# Side-chain replacements in a nanobody against a Streptomyces SnoaL-like protein

The surface covered by the nanobody comprised a helical stretch and the neighbouring strands and loops of a SnoaL-like domain-containing protein from Streptomyces. All structures were computed, and each change in binding is a model's assessment of the mutant interface, not a measurement.

Target sequence: MTEHPTPLHTLYGRWLEDLWNGDPSVAAEIVSPDFVGHWPDHEVHGPDGLAAAVRETHAMFDGVSFTLAVGPLVDGDMVAGRWIGSGKSRQGTARFIGNDILRARDGLFTEYWVATVVLP

Starting nanobody: QVQLVESGGGLVQAGGSLRLSCAASRRISGRDFVAWFRQAPGKEREFVAKIHILFGLTTYGDSVKGRFTISRDKGKNTVYLQMDSLKPEDTAVYYCAAGRPPPDSTAAEDFAYWGQGTQVTVSS

In silico complex, binder last:
């Protein structure tokens, strides 16, 4: 008998594959109405704010993808993951890395902390 | 509110080089583009170059491509314009600007914050 991943492992899978690698409009299925995302120099609020942030990132490249490198790690209501991003541009392929930390409540993410570094 | 201050302008002979700096009063957001525009007397402002602060993606105006290089420092408070192979037609006031234009836009009206400008004069 194969056990399913925990609900938060599944939710993080949707966060990466359905949202960041997919369609920004699914944000409301993944994050709560009171969601707050913490980028290093600004905050993003609610599903609409998150969708806009994802669209902004997608718009910077001629194709972008995020691949999970470490995790997700789940402890209680917290999820952590490390990803590698790759995007095409006129200057060639851009690469970047990031760490996600997320808090969940009632099957939705409510808070997000991200750190991102662009690789040479 | 971000304040931008340009420096590094001056007089230089044709074929020479100058490096302009755009210093921000505080850390520029990774979501921002910083751009250089220039305006010669009696002419419209002309897009020179822009760079996305987080991703480092650059765009150059056709008249400067291959001769000018835009870059940013690791602290993201300063953006540079290295100008090589300067020509008399590069003579202008150079302005630094910051904003969040659509990625393919080079329109001055898409930039919200502007410096006061620095004069570059290229003699023949």
């Amino acid at each position: 008998m194969t056990e399913h991943p925990t609900p938060l492992h599944t939710l993080y899978g949707r966060w990466l594959e359905d949202l960041w690698n997919g369609d920004p409009s699914v944000a409301a299925e993944i994050v709560s109405p009171d969601f707050v995302g913490h980028w290093p120099d600004h905050e993003v609020h609610g599903p609409d704010g998150l969708a806009a942030a994802v669209r902004e990132t997608h718009a910077m490249f001629d194709g972008v993808s995020f691949t999970l490198a470490v995790g997700p790690l789940v402890d209680g209501d917290m999820v952590a993951g490390r990803w590698i991003g790759s995007g095409k541009s006129r200057q060639g392929t851009a690469r970047f890395i990031g760490n996600d930390i997320l808090r969940a409540r009632d099957g939705l993410f409510t808070e997000y902390w991200v750190a991102t570094v662009v690789l040479p | 509110q971000v304040q931008l201050v340009e420096s590094g302008g001056g007089l230089v002979q044709a074929g020479g080089s100058l490096r302009l700096s755009c210093a921000a009063s505080r850390r520029i957001s990774g979501r921002d583009f910083v751009a250089w525009f220039r305006q010669a007397p009696g002419k419209e402002r002309e897009f020179v170059a822009k760079i996305h602060i987080l991703f480092g993606l650059t765009t150059y105006g056709d008249s400067v491509k291959g001769r000018f290089t835009i870059s940013r420092d690791k602290g993201k408070n300063t953006v540079y314009l290295q100008m090589d192979s300067l020509k008399p037609e590069d003579t202008a006031v150079y302005y630094c600007a910051a904003g969040r234009p659509p990625p393919d836009s080079t329109a001055a009206e898409d930039f919200a914050y502007w410096g006061q400008g620095t004069q570059v004069t290229v003699s023949s």

Residues were numbered sequentially along each chain, without an antibody numbering scheme. Initially, nanobody CDR1 lay against target Asp41, His42 and Glu56, CDR2 reached Phe61, Gln91, Phe96 and Val118, and all three CDRs touched target Met60. Each mutant was built on and compared with the reference, the best design up to that point.

## Phenylalanine in place of Gly56

For phenylalanine in place of Gly56 in CDR2, the model expected binding to fall. The glycine had only grazed target Gln91, and the mutant could not be placed reliably. A large ring may have been hard to accommodate here.

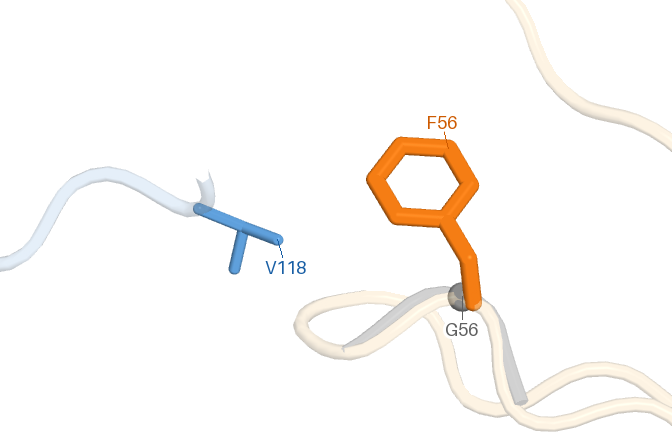
Phenylalanine in place of Gly56, laid onto the earlier pose near target Val118, with the old residue gray, the new orange and the target blue. Here and below, any dashes link polar atoms that lie close in one sampled model; a bond that most other predictions lack is treated as absent in the text.

## Serine in place of Gly30

The mutant with serine in place of Gly30 outperformed the reference in predicted binding. This CDR1 position kept its backbone hydrogen bond to target Asp41 and added a side-chain one, a small hydroxyl being a natural partner for a carboxylate. The mutant became the reference.

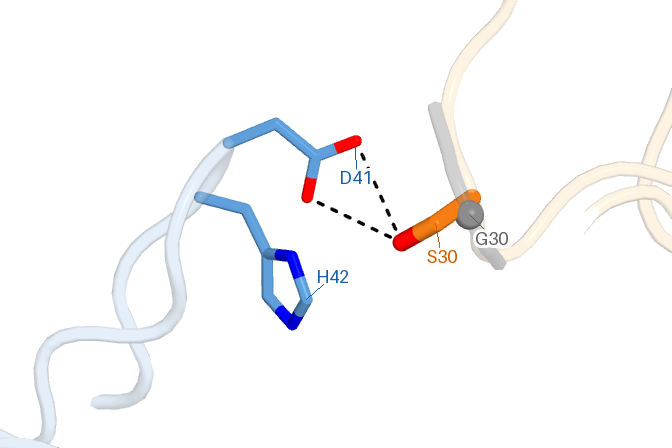
Serine in place of Gly30, with target Asp41 and His42.

## Valine in place of Leu54

The predicted effect of valine in place of Leu54 was a large reduction in binding. The CDR2 leucine had rested against target Val118, whereas the mutant had no dependable pose. Valine is shorter and branches next to the backbone, and either feature could have mattered.

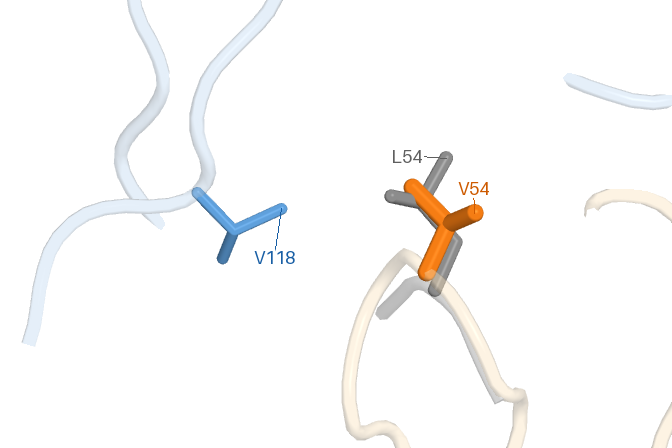
Valine in place of Leu54, with target Val118.

## Glycine in place of Arg31

Carrying glycine in place of Arg31, the binder was severely impaired in modelled binding. The CDR1 arginine had lain against target His42 and formed a salt bridge with target Glu56. Glycine could supply neither contact, which probably explained why no convincing complex emerged.

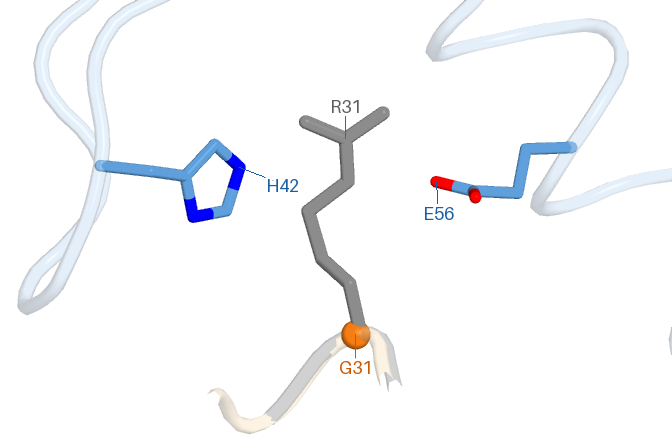
Glycine in place of Arg31, laid onto the earlier pose beside target His42 and Glu56.

## Valine in place of Arg31 and leucine in place of His52

With valine in place of Arg31 and leucine in place of His52, predicted affinity was about the same. The pose, however, changed: Val31 found no lasting partner, and CDR2 position 52 left target Met60 for Pro5 and His9. The result therefore did not show that arginine was dispensable in the original pose. The reference was retained.

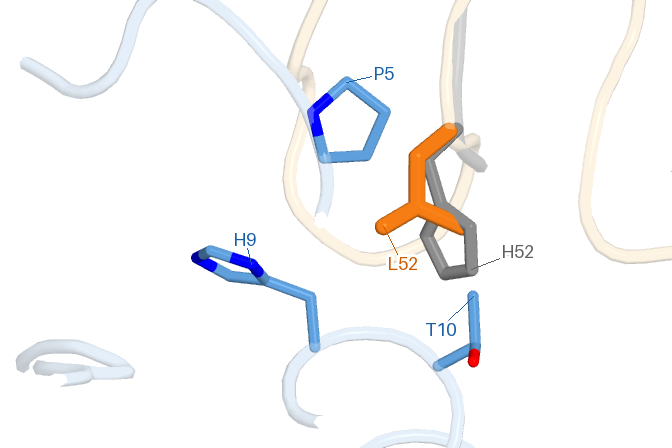
Leucine in place of His52, with target Pro5, His9 and Thr10 and the old binder laid onto the new pose.

## Arginine in place of Pro103

For arginine in place of Pro103 in CDR3, the model expected binding to rise sharply. Proline had leaned on target Ala59 and Met60. Arginine lay against target Met60 and Phe61, hydrogen-bonded to the Met60 backbone and formed a salt bridge with Asp62, while nanobody Asp104 gained one with target Arg90. These additions apparently outweighed the closeness of the two like-charged arginines, and the mutant became the reference.

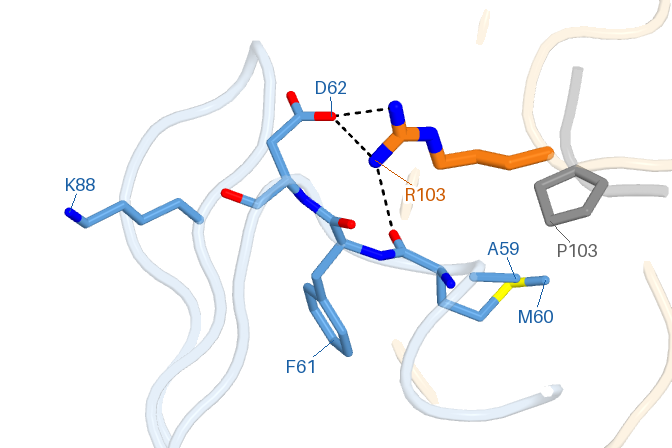
Arginine in place of Pro103, with target Ala59, Met60, Phe61, Asp62 and Lys88.

## Isoleucine in place of Leu54

The mutant with isoleucine in place of Leu54 greatly underperformed the reference in predicted binding. Isoleucine only brushed target Val118, and nanobody His52 lost contact with target Met60. Because isoleucine matches leucine in size but branches like valine, branching beside the backbone was the likely shared problem.

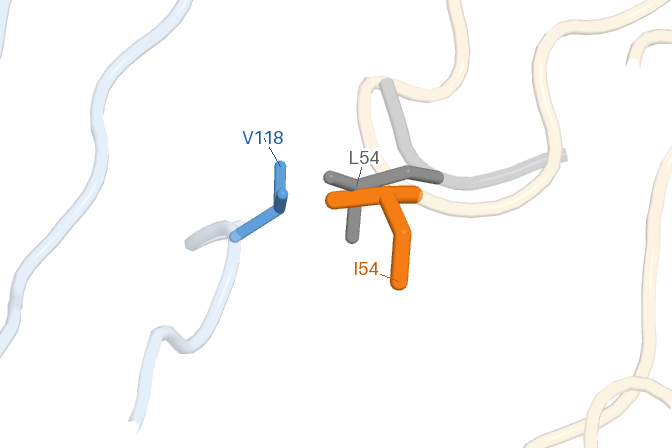
Isoleucine in place of Leu54, with target Val118.

## Glutamate in place of Leu54 and proline in place of Gly56

The predicted effect of glutamate in place of Leu54, together with proline in place of Gly56, was an improvement. Glu54 only skimmed target Thr116 and Val118, but Pro56 settled against Ala94 and Val118. Nanobody His52 lost its contact with target Met60, and Thr58 its side-chain hydrogen bond to target Gln91. Proline may have taken over the nonpolar packing and stiffened the loop, although neither replacement was tested alone. Both were carried forward.

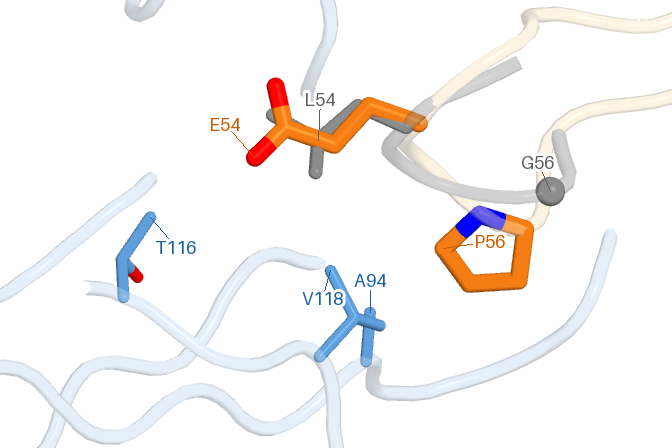
Glutamate in place of Leu54 and proline in place of Gly56, with target Ala94, Thr116 and Val118.

## Tyrosine in place of Arg31 and serine in place of Thr58

Carrying tyrosine in place of Arg31 and serine in place of Thr58, the binder was much impaired in computed binding and lacked a reliable pose. Tyrosine could not reproduce the salt bridge with target Glu56, whereas serine could in principle have kept the CDR2 backbone hydrogen bond to target Gln91. This suggested, without isolating it, a cost at position 31.

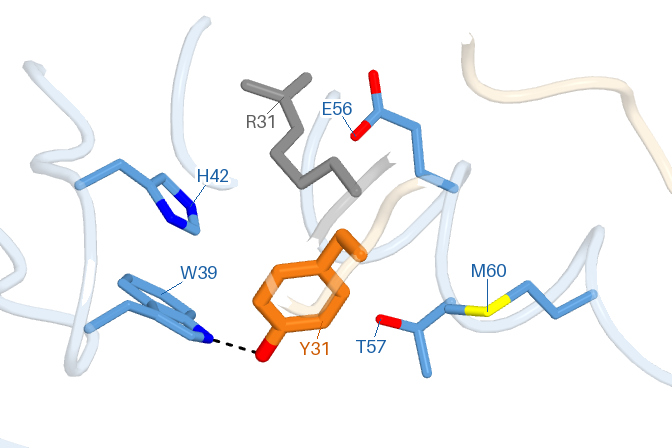
Tyrosine in place of Arg31, with target Trp39, His42, Glu56, Thr57 and Met60.

## Valine in place of Phe55

With valine in place of Phe55, predicted affinity was far lower, and the complex was left unresolved. The CDR2 ring had nestled among target Met60, Phe61, Phe96 and Val118. Valine was probably too small to span this hydrophobic patch.

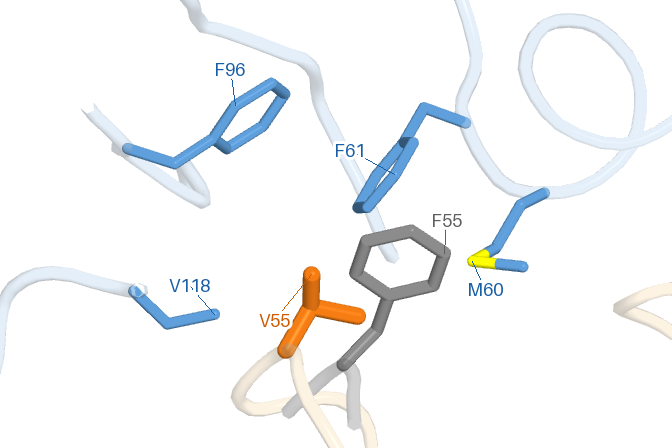
Valine in place of Phe55, with target Met60, Phe61, Phe96 and Val118.

## Tyrosine in place of Ser30

For tyrosine in place of Ser30, the model expected binding to fall. The ring lay against target Pro40 and Asp41, the backbone hydrogen bond persisted, and nanobody Ser29 gained a hydrogen bond to Asp41. These contacts seemingly did not compensate for losing the bond from the Ser30 hydroxyl.

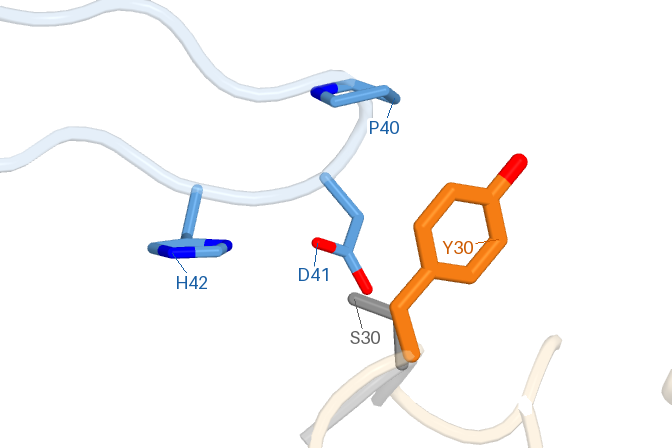
Tyrosine in place of Ser30, with target Pro40, Asp41 and His42.

## Valine in place of Leu57 and leucine in place of Arg103

The mutant with valine in place of Leu57 and leucine in place of Arg103 fell far short of the reference in predicted binding, with no trustworthy pose. Leu57 in CDR2 had covered target Met60 and Phe61, and leucine at position 103 could not make arginine's bonds to target Asp62 and the Met60 backbone. Either change may have contributed.

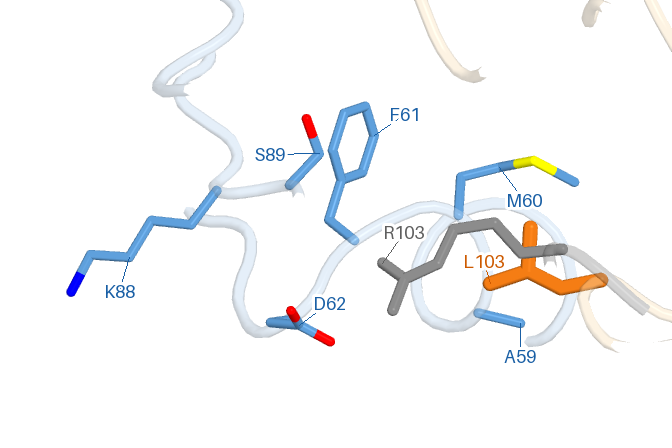
Leucine in place of Arg103, with target Ala59, Met60, Phe61, Asp62, Lys88 and Ser89.

## Serine in place of Arg31 and methionine in place of Phe55

The predicted effect of serine in place of Arg31, with methionine in place of Phe55, was a large reduction, and no firm pose was found. The pair removed both the charge facing target Glu56 and the ring on the hydrophobic patch, so methionine could not be judged separately.

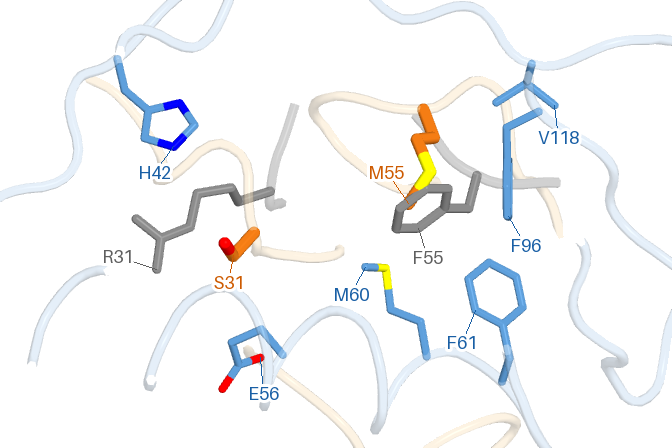
Serine in place of Arg31 and methionine in place of Phe55, with target His42, Glu56, Met60, Phe61, Phe96 and Val118.

## Aspartate in place of Ser30 and of Phe55

Carrying aspartate in place of both Ser30 and Phe55, the binder was strongly impaired in modelled binding and could not be positioned with confidence. In the reference pose, one carboxylate would have faced target Asp41 and the other the hydrophobic patch. Both were plausibly unfavourable.

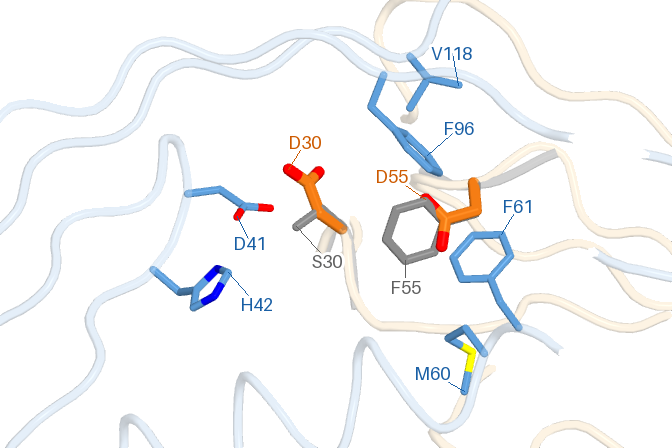
Aspartate in place of Ser30 and Phe55, laid onto the earlier pose with target Asp41, His42, Met60, Phe61, Phe96 and Val118.

## Aspartate in place of Ser29 and tyrosine in place of Asp32

With aspartate in place of Ser29 and tyrosine in place of Asp32, both in CDR1, predicted affinity was higher. The local contacts did not explain this: Ser29 had hardly touched target Asp41, Asp29 brought a like charge near it, and position 32 had no stable target contact before or after. The salt bridge to target Glu56 passed from nanobody Arg31 to Arg100 in CDR3, hinting at an indirect effect on the loops. This mutant became the reference.

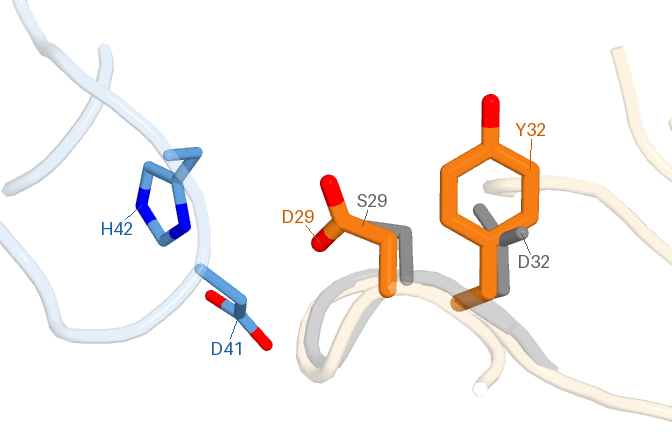
Aspartate in place of Ser29 and tyrosine in place of Asp32, with target Asp41 and His42.

## Tryptophan in place of Phe55 and methionine in place of Leu57

For tryptophan in place of Phe55 and methionine in place of Leu57, the model expected binding to fall. Trp55 kept target Met60, Phe61 and Val118 but missed Phe96, while position 57 moved from target Met60 to Phe61 and Ser89. The pair remained hydrophobic but seemed to fit less well.

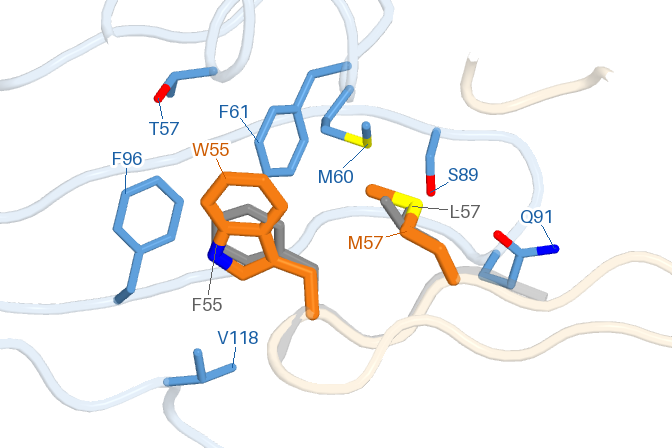
Tryptophan in place of Phe55 and methionine in place of Leu57, with target Thr57, Met60, Phe61, Ser89, Gln91, Phe96 and Val118.

## Leucine in place of Thr106

The mutant with leucine in place of Thr106 roughly paralleled the reference in predicted binding. Neither residue at this CDR3 position touched the target consistently, although nanobody Pro56 gained a contact with target Val118. The replacement was not kept.

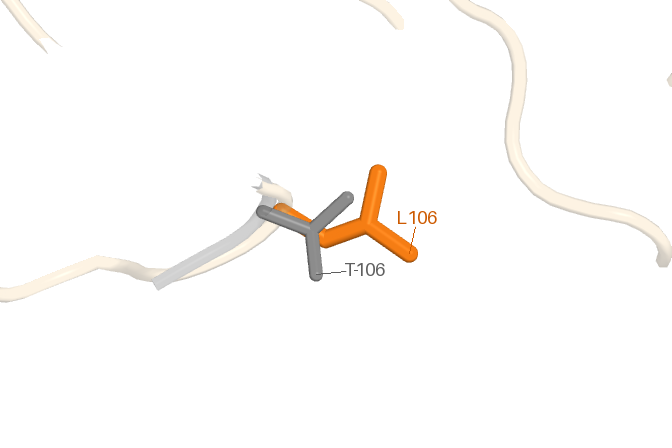
Leucine in place of Thr106, with no target residue close enough to be drawn.

## The final design and the preferences of the target

The best design carried Asp29, Ser30, Tyr32, Glu54, Pro56 and Arg103. Its interface was confidently modelled, and its predicted binding far exceeded that of the starting nanobody.

Final nanobody: QVQLVESGGGLVQAGGSLRLSCAASRRIDSRYFVAWFRQAPGKEREFVAKIHIEFPLTTYGDSVKGRFTISRDKGKNTVYLQMDSLKPEDTAVYYCAAGRPPRDSTAAEDFAYWGQGTQVTVSS

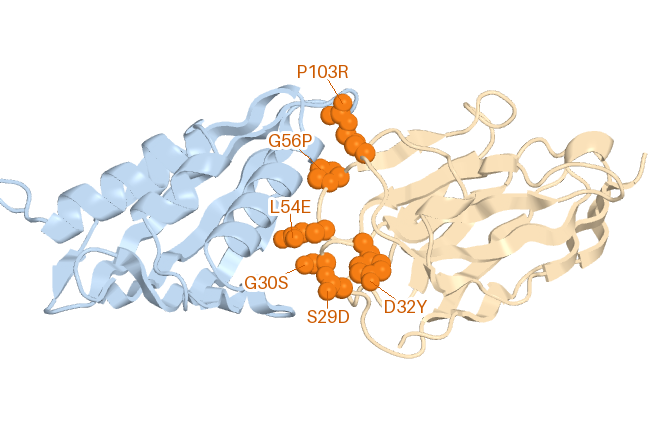
The final complex, with the target pale blue, the nanobody pale orange and side chains that differ from the start as orange spheres.

The predictions favoured a hydrophobic centre with phenylalanine at nanobody position 55, against target Met60, Phe61, Phe96 and Val118. Nanobody Phe33 and Leu57 also covered Met60, while Glu54 and Pro56, favoured as a pair, met target Val118 and Ala94.

Around this centre, they favoured polar partners: a small hydroxyl at position 30 for target Asp41, and arginine at 103 for target Asp62 and the Met60 backbone, with nanobody Asp104 paired to target Arg90. Target Glu56 was served by nanobody Arg31 or, finally, Arg100, with Arg31 remaining against target His42.

The predictions disfavoured valine or isoleucine at 54, bulky rings at 30 or 56, and a small side chain at 55. Every mutant that replaced Phe55 had weaker predicted binding, and every one that replaced Arg31 either weakened greatly or bound in another pose in the models, though most carried a second replacement.